# Recognition of a BrnT family toxin by a nanobody

A surface that mixes nonpolar side chains, exposed backbone and charged groups makes competing demands on a binder. Covering the nonpolar parts releases ordered water, but any polar group buried along with them loses its own water and needs a new partner. The site in this case, on a BrnT family toxin from Coriobacteriia, posed that problem across a stretch of β-strands and a neighbouring helical region.

The target sequence, which may be one domain of the protein, was: MRILWDKDKARVNEEKRGVTFEEAAEVLAGSCIAFASNANGEKRFRAVARIRGEYLTVIYADRHGTRRIISARHSSPKERQMYERYNDQRA

The binder was a nanobody (VHH) with the starting sequence: EVQLVESGGGLVQPGGSLTLSCAASGFTFSYYSMAWYRQAPGKKRELVAYIFDASNIEYMKSVKGRFTISRDNAKNSVYLQMNSLRAEDTAVYYCAAIDFDDAKFYWGQGTLVTVSS

Predicted structure:
Amino acid sequence: MRILWDKDKARVNEEKRGVTFEEAAEVLAGSCIAFASNANGEKRFRAVARIRGEYLTVIYADRHGTRRIISARHSSPKERQMYERYNDQRA
Amino acid sequence: EVQLVESGGGLVQPGGSLTLSCAASGFTFSYYSMAWYRQAPGKKRELVAYIFDASNIEYMKSVKGRFTISRDNAKNSVYLQMNSLRAEDTAVYYCAAIDFDDAKFYWGQGTLVTVSS
């Protein structure tokens, strides 16, 4: 799986939201829950994972087997709840 | 109405194999994460395997290397290939769809797998 992003968008995202795209790539490469939706006629994907005690949400596009990170943020309460339900039912 | 229907359970000897299937309807299948959970008598329901796509697959530790989850979005189906079955794999297996926007899990009715000599 290839993961790509725009360096300027990564810098702005870190400045505004406190989440690096390196952390976002960890979410996509690791254990995460994903969901797709359409936004303005484009298919977008959302992935949620817990990284070192923090819940992160990554918005990405998937084109031709390559994932492009669009944004990353701390997860909403609803997203955290869903991840916790998924993870709490592991063993 | 969301429906998930499991099939393929049965009685098998230790070391044997089974393939579980789950047919889904009532939602846009390719948008949802799918999972297999299992519940043995007197135990909590536990995650067995999870799939969103070929790059987003997870297994519980005790089944990794023995079980394979897969999905066919054209057939609205998810599968669990179970190899090298052990007595501790005996449980009712449930198919699940995870709806992030509604904060819900949708569950099938379950299929029983019994691993016994």
């Amino acid at each position: 799986m290839r993961i790509l992003w725009d360096k300027d968008k990564a810098r702005v995202n870190e400045e505004k939201r406190g989440v690096t795209f390196e952390e976002a790539a960890e979410v996509l490469a690791g254990s995460c829950i994903a969901f797709a939706s359409n936004a303005n006629g484009e298919k977008r994907f959302r992935a949620v994972a817990r990284i070192r005690g923090e819940y992160l949400t990554v918005i990405y596009a998937d084109r031709h087997g390559t994932r492009r990170i669009i944004s990353a943020r701390h997860s909403s309460p609803k997203e955290r709840q869903m991840y916790e339900r998924y993870n709490d039912q592991r063993a | 109405e969301v429906q998930l229907v499991e099939s393929g359970g049965g009685l098998v000897q230790p070391g044997g194999s089974l393939t579980l299937s789950c047919a889904a309807s009532g939602f846009t299948f390719s948008y949802y994460s799918m999972a297999w959970y299992r519940q043995a008598p007197g135990k909590k329901r536990e995650l067995v395997a999870y799939i969103f796509d070929a790059s987003n697959i997870e297994y519980m530790k005790s089944v990794k290397g023995r079980f394979t989850i897969s999905r066919d979005n054209a057939k609205n189906s998810v599968y669990l290939q179970m190899n090298s079955l052990r007595a501790e794999d005996t449980a009712v297996y449930y198919c699940a769809a995870i709806d992030f926007d509604d904060a819900k899990f949708y569950w099938g009715q379950g299929t029983l797998v019994t691993v016994s000599s």

All structures were generated by a model, and the effects on binding were predicted from those interfaces rather than measured. Residues are numbered sequentially along each chain, not by an antibody scheme. Each trial mutated the parent, meaning the best design up to that point, and was compared with it.

## 1. N56W

With N56W, in the binder's CDR2 loop, computed binding went down sharply. The asparagine had only grazed target residues C32, A34, Y60 and R67. The tryptophan variant could not be placed reliably on the target, so its contacts were unknown. A lightly engaged residue does not necessarily have space around it, and the rigid indole was probably too large for this position. The starting design remained the parent.

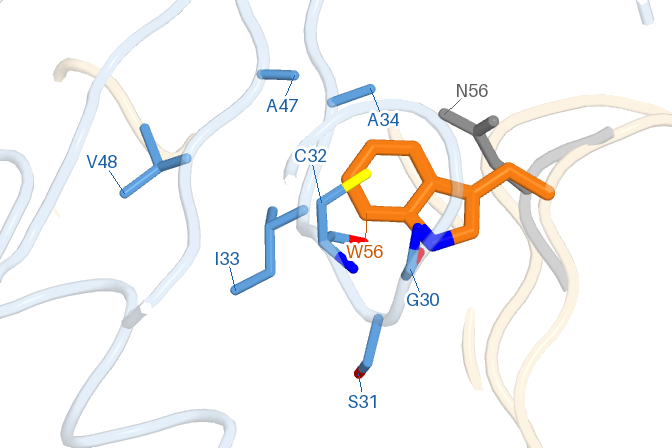
N56W is laid onto the parent's pose near target residues S31, C32, I33 and A34, with the old side chain in gray, the new one in orange and the target's residues in blue. The close-ups each come from a single predicted structure, whose polar contacts are dashed; the text counts only contacts that most of the models share.

## 2. S33P

The CDR1 mutation S33P came out ahead in the prediction. The serine had formed a hydrogen bond to the backbone of target A34, whereas the proline lay against target F35. Elsewhere, binder F100 gained contact with target Y83, and binder D101 lost contact with target F35.

A hydroxyl bonds readily to water, so its bond across an interface may bring little net gain. Proline offered a nonpolar ring to an aromatic neighbour and may also have stiffened the loop. S33P was carried forward.

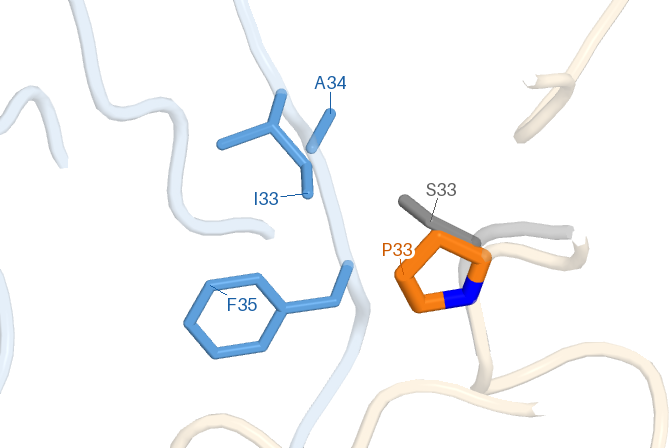
S33P is shown with target residues I33, A34 and F35.

## 3. Y32V

Y32V, at the adjacent CDR1 position, came out far behind in the prediction and was not kept. The tyrosine had touched target F35 in the starting design but had no persistent target contact in this parent, and the valine had none either. Binder N56, however, traded a hydrogen bond to target R67 for contact with target A34, while binder F100 and A103 drew away from target V48 and K78, respectively. These scattered changes suggested that the tyrosine supported the arrangement of the binding loops in a way that a short, branched side chain could not.

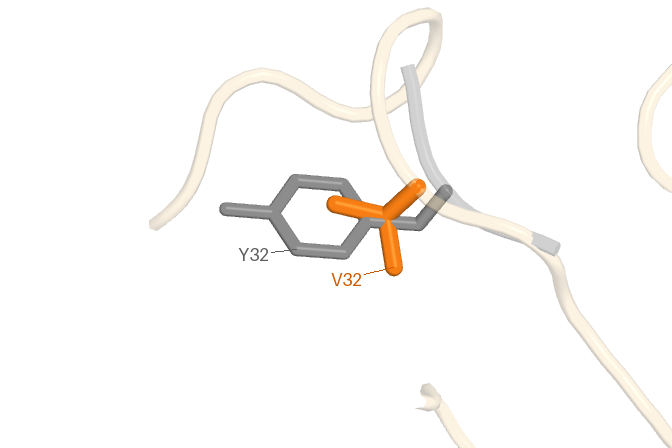
Y32V is shown with no target residue close enough to be drawn.

## 4. D99R

D99R reversed a charge in CDR3, and computed binding went down. Aspartate and arginine alike made only glancing contact with target M82. The losses fell on their neighbours: binder D101 gave up its salt bridge with target R46, and binder F100 no longer reached target Y83. The aspartate may have helped to shape the loop, or the added positive charge may have competed for binder D101. The parent was retained.

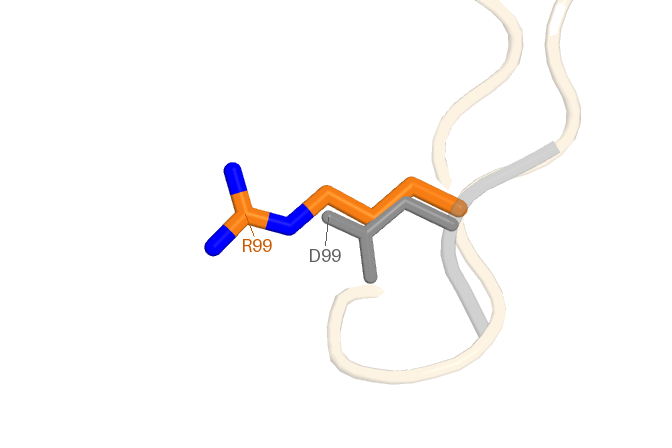
D99R appears in close-up, without any target residue in drawing range.

## 5. Y50I

Computed binding went down steeply with the CDR2 mutation Y50I, which was discarded. The tyrosine had rested against target I33 on the strand and Y86 on the helix, while hydrogen bonding to the backbone of target A34. No dependable binding arrangement emerged for the variant. Isoleucine is hydrophobic but shorter and without a hydroxyl, so it probably could not fill the same role. The trial did not separate the value of the ring from that of the hydrogen bond.

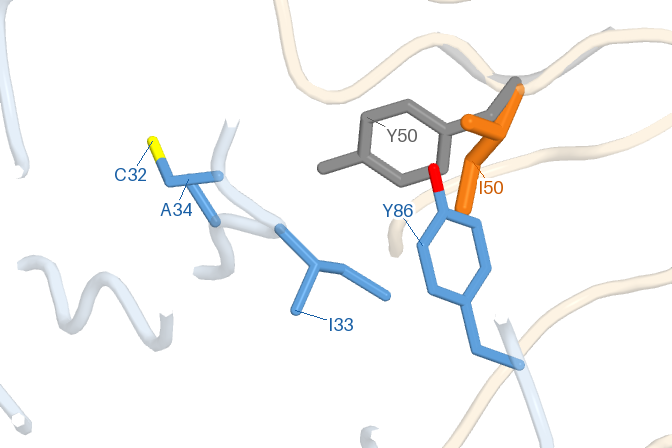
Y50I is superimposed on the parent's pose beside target residues C32, I33, A34 and Y86.

## 6. F52D

F52D, also in CDR2, came out far behind the parent in the prediction. The phenylalanine had covered a nonpolar patch formed by target A34, F35, A36 and F45, and with aspartate the model gave no trustworthy complex. A carboxylate is costly to strip of water, and these side chains offered no compensating charge. That penalty and the loss of the ring could each have contributed, and the mutation was dropped.

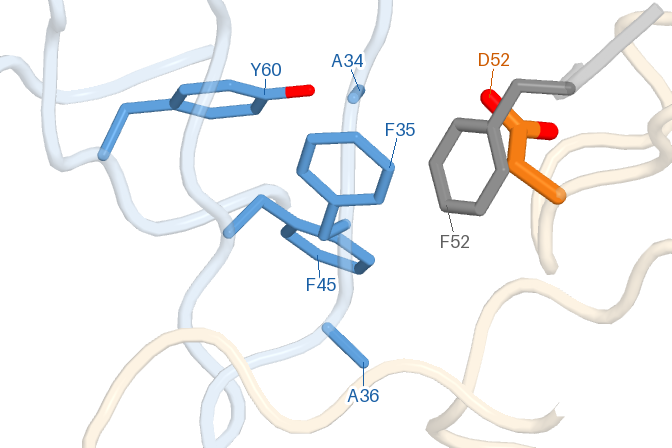
F52D is shown among target residues A34, F35, A36, F45 and Y60.

## 7. F52A

F52A cut the same side chain back to a methyl group, and computed binding again went down sharply. The variant's position on the target was too uncertain to assign contacts. Because alanine is neutral, an unwelcome charge was not needed for a large loss here. Removing the ring from the patch around target F35 and F45 appeared to be enough. The parent was unchanged.

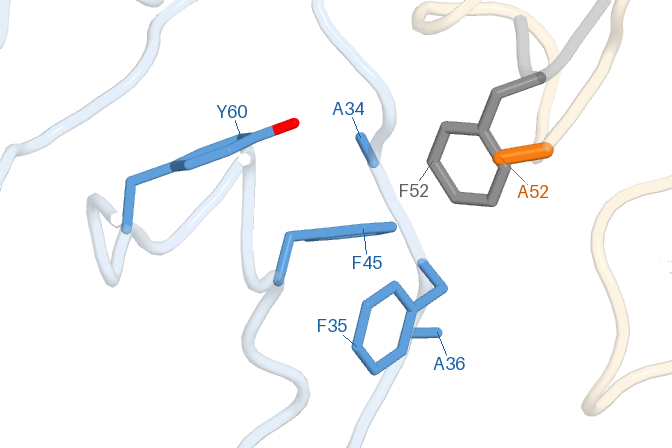
F52A is drawn with target residues A34, F35, A36, F45 and Y60.

## 8. F52L

The more conservative F52L also came out far behind in the prediction and was set aside. Leucine still touched target A34, F35, A36 and F45, but binder Y31 lost its packing and its backbone hydrogen bond with target A36.

Other changes looked favorable. Binder S55 and N56 gained hydrogen bonds to target R67 and Y60, respectively, binder F100 reached target R46, and binder D53 was no longer near the like charge of target D62. These did not compensate. One reading was that branched leucine met the same patch with a different geometry from the flat ring, disturbing the backbone pairing beside it.

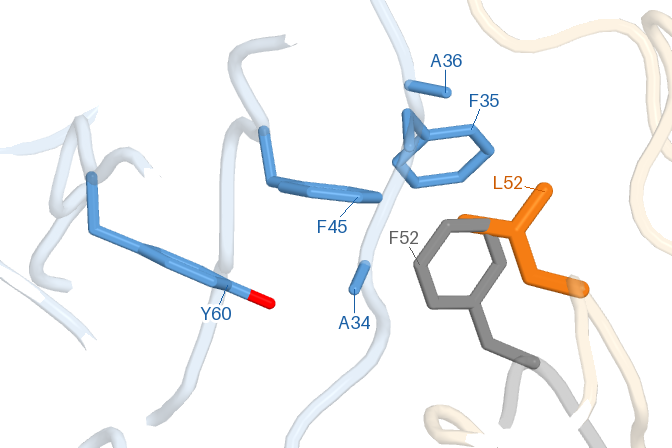
F52L is shown against target residues A34, F35, A36, F45 and Y60.

## 9. F100R

In CDR3, F100R sent computed binding down by a wide margin. The phenylalanine had sat between the target's strand residues I33, F35 and V48 and its helical residues M82 and Y83. The arginine variant yielded no reliable complex. Its strongly hydrated guanidinium group was probably a poor match for these largely nonpolar surroundings, and phenylalanine was kept.

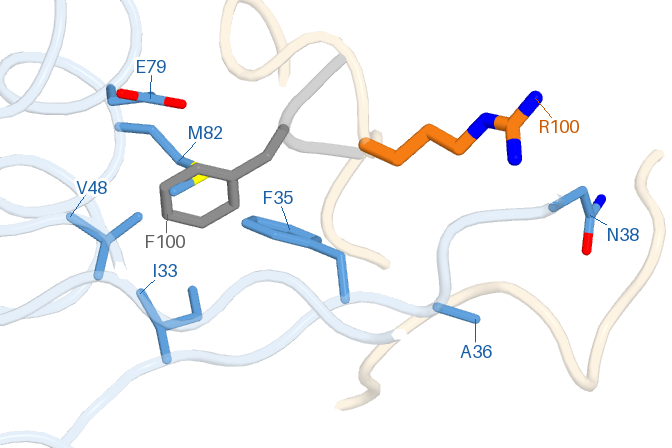
F100R is shown with target residues including I33, F35, V48, E79 and M82.

## 10. D102R

D102R, a charge reversal further along CDR3, came out ahead in the prediction. Neither the aspartate nor the arginine held a lasting contact with the target, so the contacts did not explain the result. An effect on the loop's conformation or internal charge balance was possible. The mutation was carried forward, making the parent S33P + D102R.

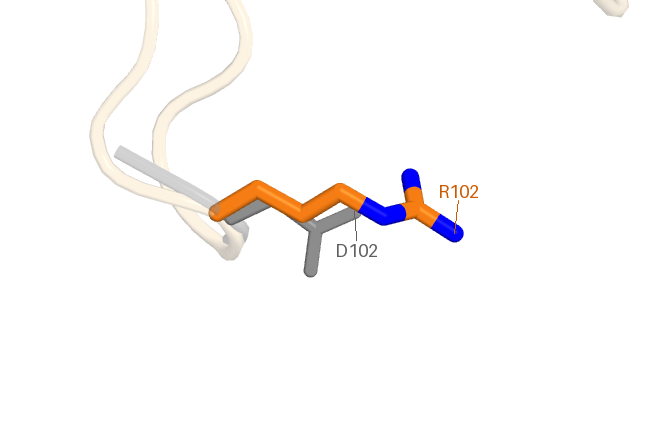
D102R is shown with no target residue near enough to appear.

## 11. F100Y

F100Y added a hydroxyl to the CDR3 ring, and computed binding went down heavily. In this parent the phenylalanine touched target I33, F35, V48, E79, M82 and Y83, whereas the tyrosine variant could not be positioned with any certainty. The hydroxyl may have lacked room or a well-placed hydrogen-bond partner. Together with F100R, this suggested a closely fitting site with little tolerance for polar groups. The parent stood.

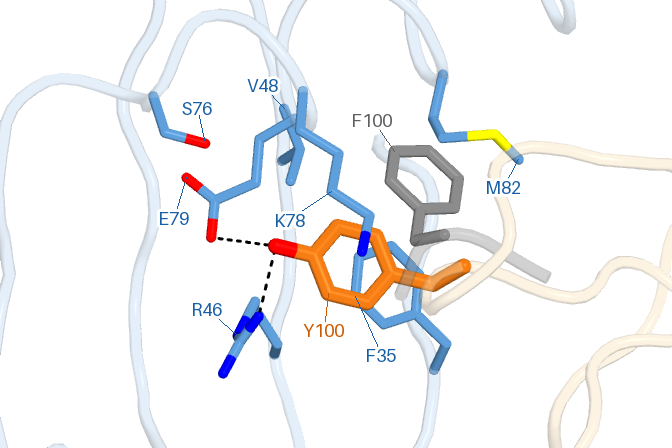
F100Y is drawn near target residues including F35, R46, V48, E79 and M82.

## 12. F52V

Back in CDR2, F52V came out far behind in the prediction and was rejected. The phenylalanine had lain across target A34, F35, A36 and F45, and the model found no convincing placement for the valine variant. Valine was probably too short to cover that surface. With aspartate, alanine and leucine also disfavored, the position seemed to depend on the size and flatness of the ring as well as on its hydrophobicity.

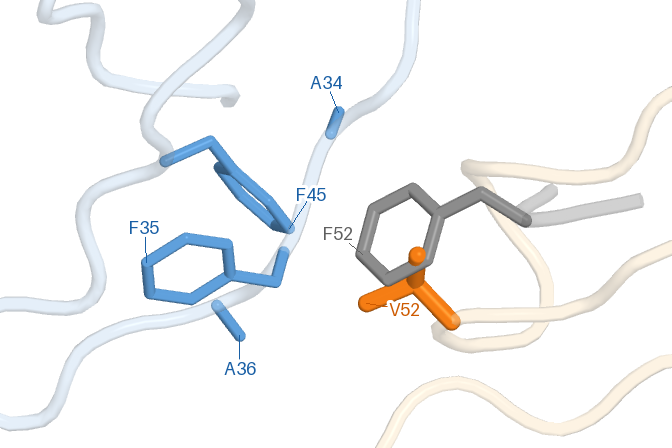
F52V is shown beside target residues A34, F35, A36 and F45.

## 13. I98F

Computed binding went down with I98F, near the base of CDR3. Isoleucine had contacted target I33 and Y86, but phenylalanine kept only Y86. The larger side chain thus no longer linked the target's strand to its helix, perhaps because the ring could not adopt a suitable angle. Isoleucine stayed in the parent.

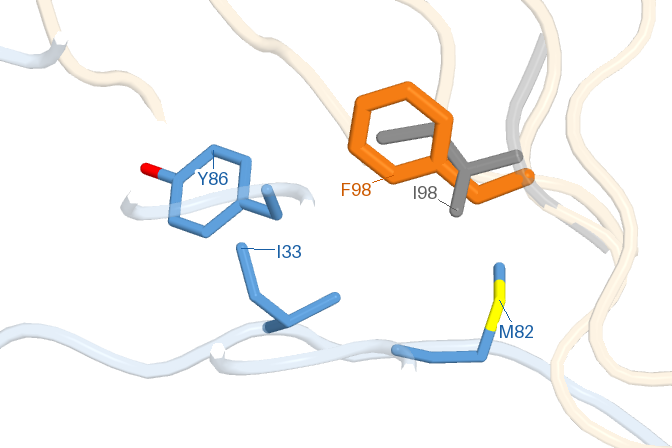
I98F is shown with target residues I33, M82 and Y86.

## 14. D53S

D53S, which removed a charge from CDR2, came out ahead in the prediction. The aspartate had formed a salt bridge with target R67 but also lay close to the negative charge of target D62. The serine only brushed R67. Binder S55 now hydrogen bonded to that arginine, and binder N56 to the backbone of target C32, although binder Y31 lost its packing against target S37, N38 and K43.

Relief of repulsion, together with the new hydrogen bonds, plausibly outweighed the lost salt bridge, whose worth depended on the charges around it. The parent became S33P + D53S + D102R.

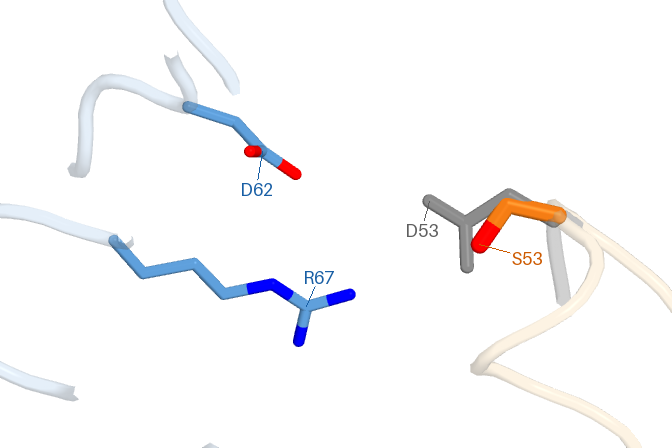
D53S is shown with target residues D62 and R67.

## 15. D99R

When D99R was made in this newer parent, computed binding went down again, and the mutation was not adopted. Either side chain merely skimmed target M82. Binder D101 lost its salt bridge with target R46 and its backbone hydrogen bond to target K78, and binder A103 lost contact with the same lysine. The loss of that salt bridge in both backgrounds strengthened the inference that binder D99 acted through its neighbours.

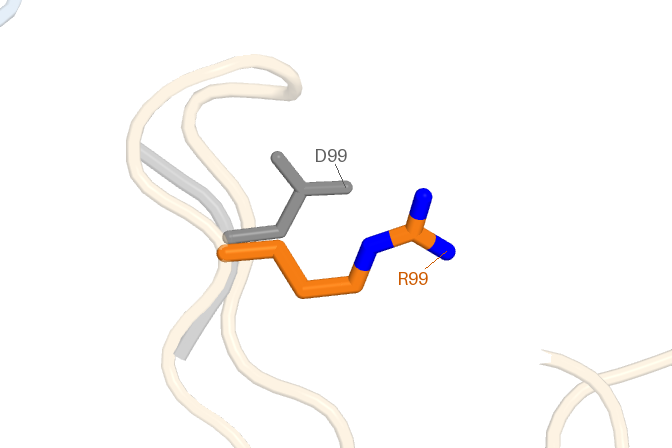
D99R is shown in close-up, with no target residue close enough to be included.

## 16. Y31F

The CDR1 mutation Y31F came out about level with the parent in the prediction. Phenylalanine preserved the backbone hydrogen bond and packing with target A36. It lost the tyrosine's hydrogen bond to target N38 but settled against target S37, N38 and K43, while binder P33 gained contact with target A34. The added packing may have balanced the lost bond, or the hydroxyl may have contributed little. The parent kept its tyrosine.

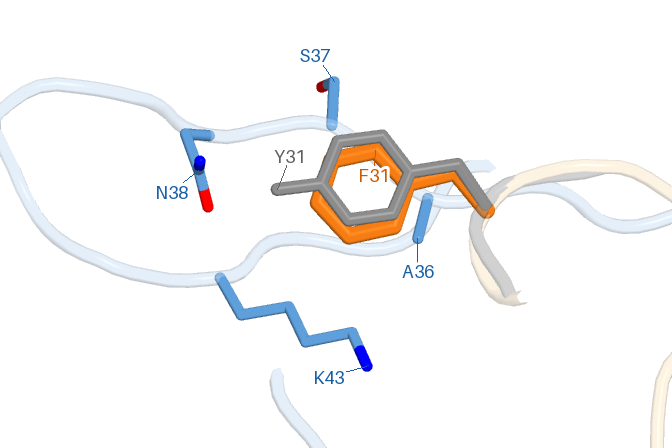
Y31F is shown with target residues A36, S37, N38 and K43.

## The resulting design

The best design overall was S33P + D53S + D102R. It came out far ahead of the starting design in the prediction, and its interface was modelled with confidence.

Its sequence was: EVQLVESGGGLVQPGGSLTLSCAASGFTFSYYPMAWYRQAPGKKRELVAYIFSASNIEYMKSVKGRFTISRDNAKNSVYLQMNSLRAEDTAVYYCAAIDFDRAKFYWGQGTLVTVSS

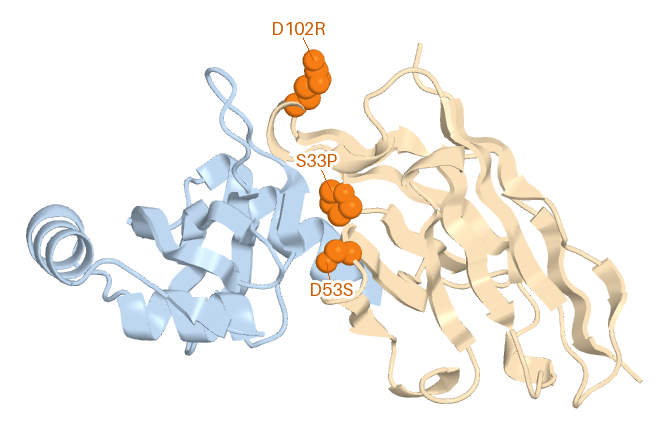
The whole final complex is shown with the target in pale blue, the binder in pale orange and the side chains of S33P + D53S + D102R as orange spheres.

## What this target wants from a binder

The predictions favored a closely fitted aromatic core. Binder F52 covered the patch around target F35 and F45, binder F100 lay between the strands and the helix, and binder Y50 spanned target I33 and Y86 while bonding to the target backbone. Every replacement tried at these positions was strongly disfavored, even F52L and F100Y.

Around that core, the predictions preferred proline to serine at binder position 33, neutral serine to aspartate at 53, and isoleucine to phenylalanine at 98. Position 31 accepted tyrosine or phenylalanine with its backbone pairing intact, and arginine was preferred at 102 for no evident structural reason. Binder D101 paired with target R46, while binder A103, F105 and the framework residues Y37 and L47 lay along the helical region, although none of these was varied.

The changes to avoid, by the same predictions, were smaller or more polar side chains in the aromatic core, tryptophan's bulk at binder position 56, and an acid facing target D62. Binder Y32 and D99 were also better retained: they made little or no direct contact, yet the mutations tried there disturbed contacts elsewhere and lowered computed binding.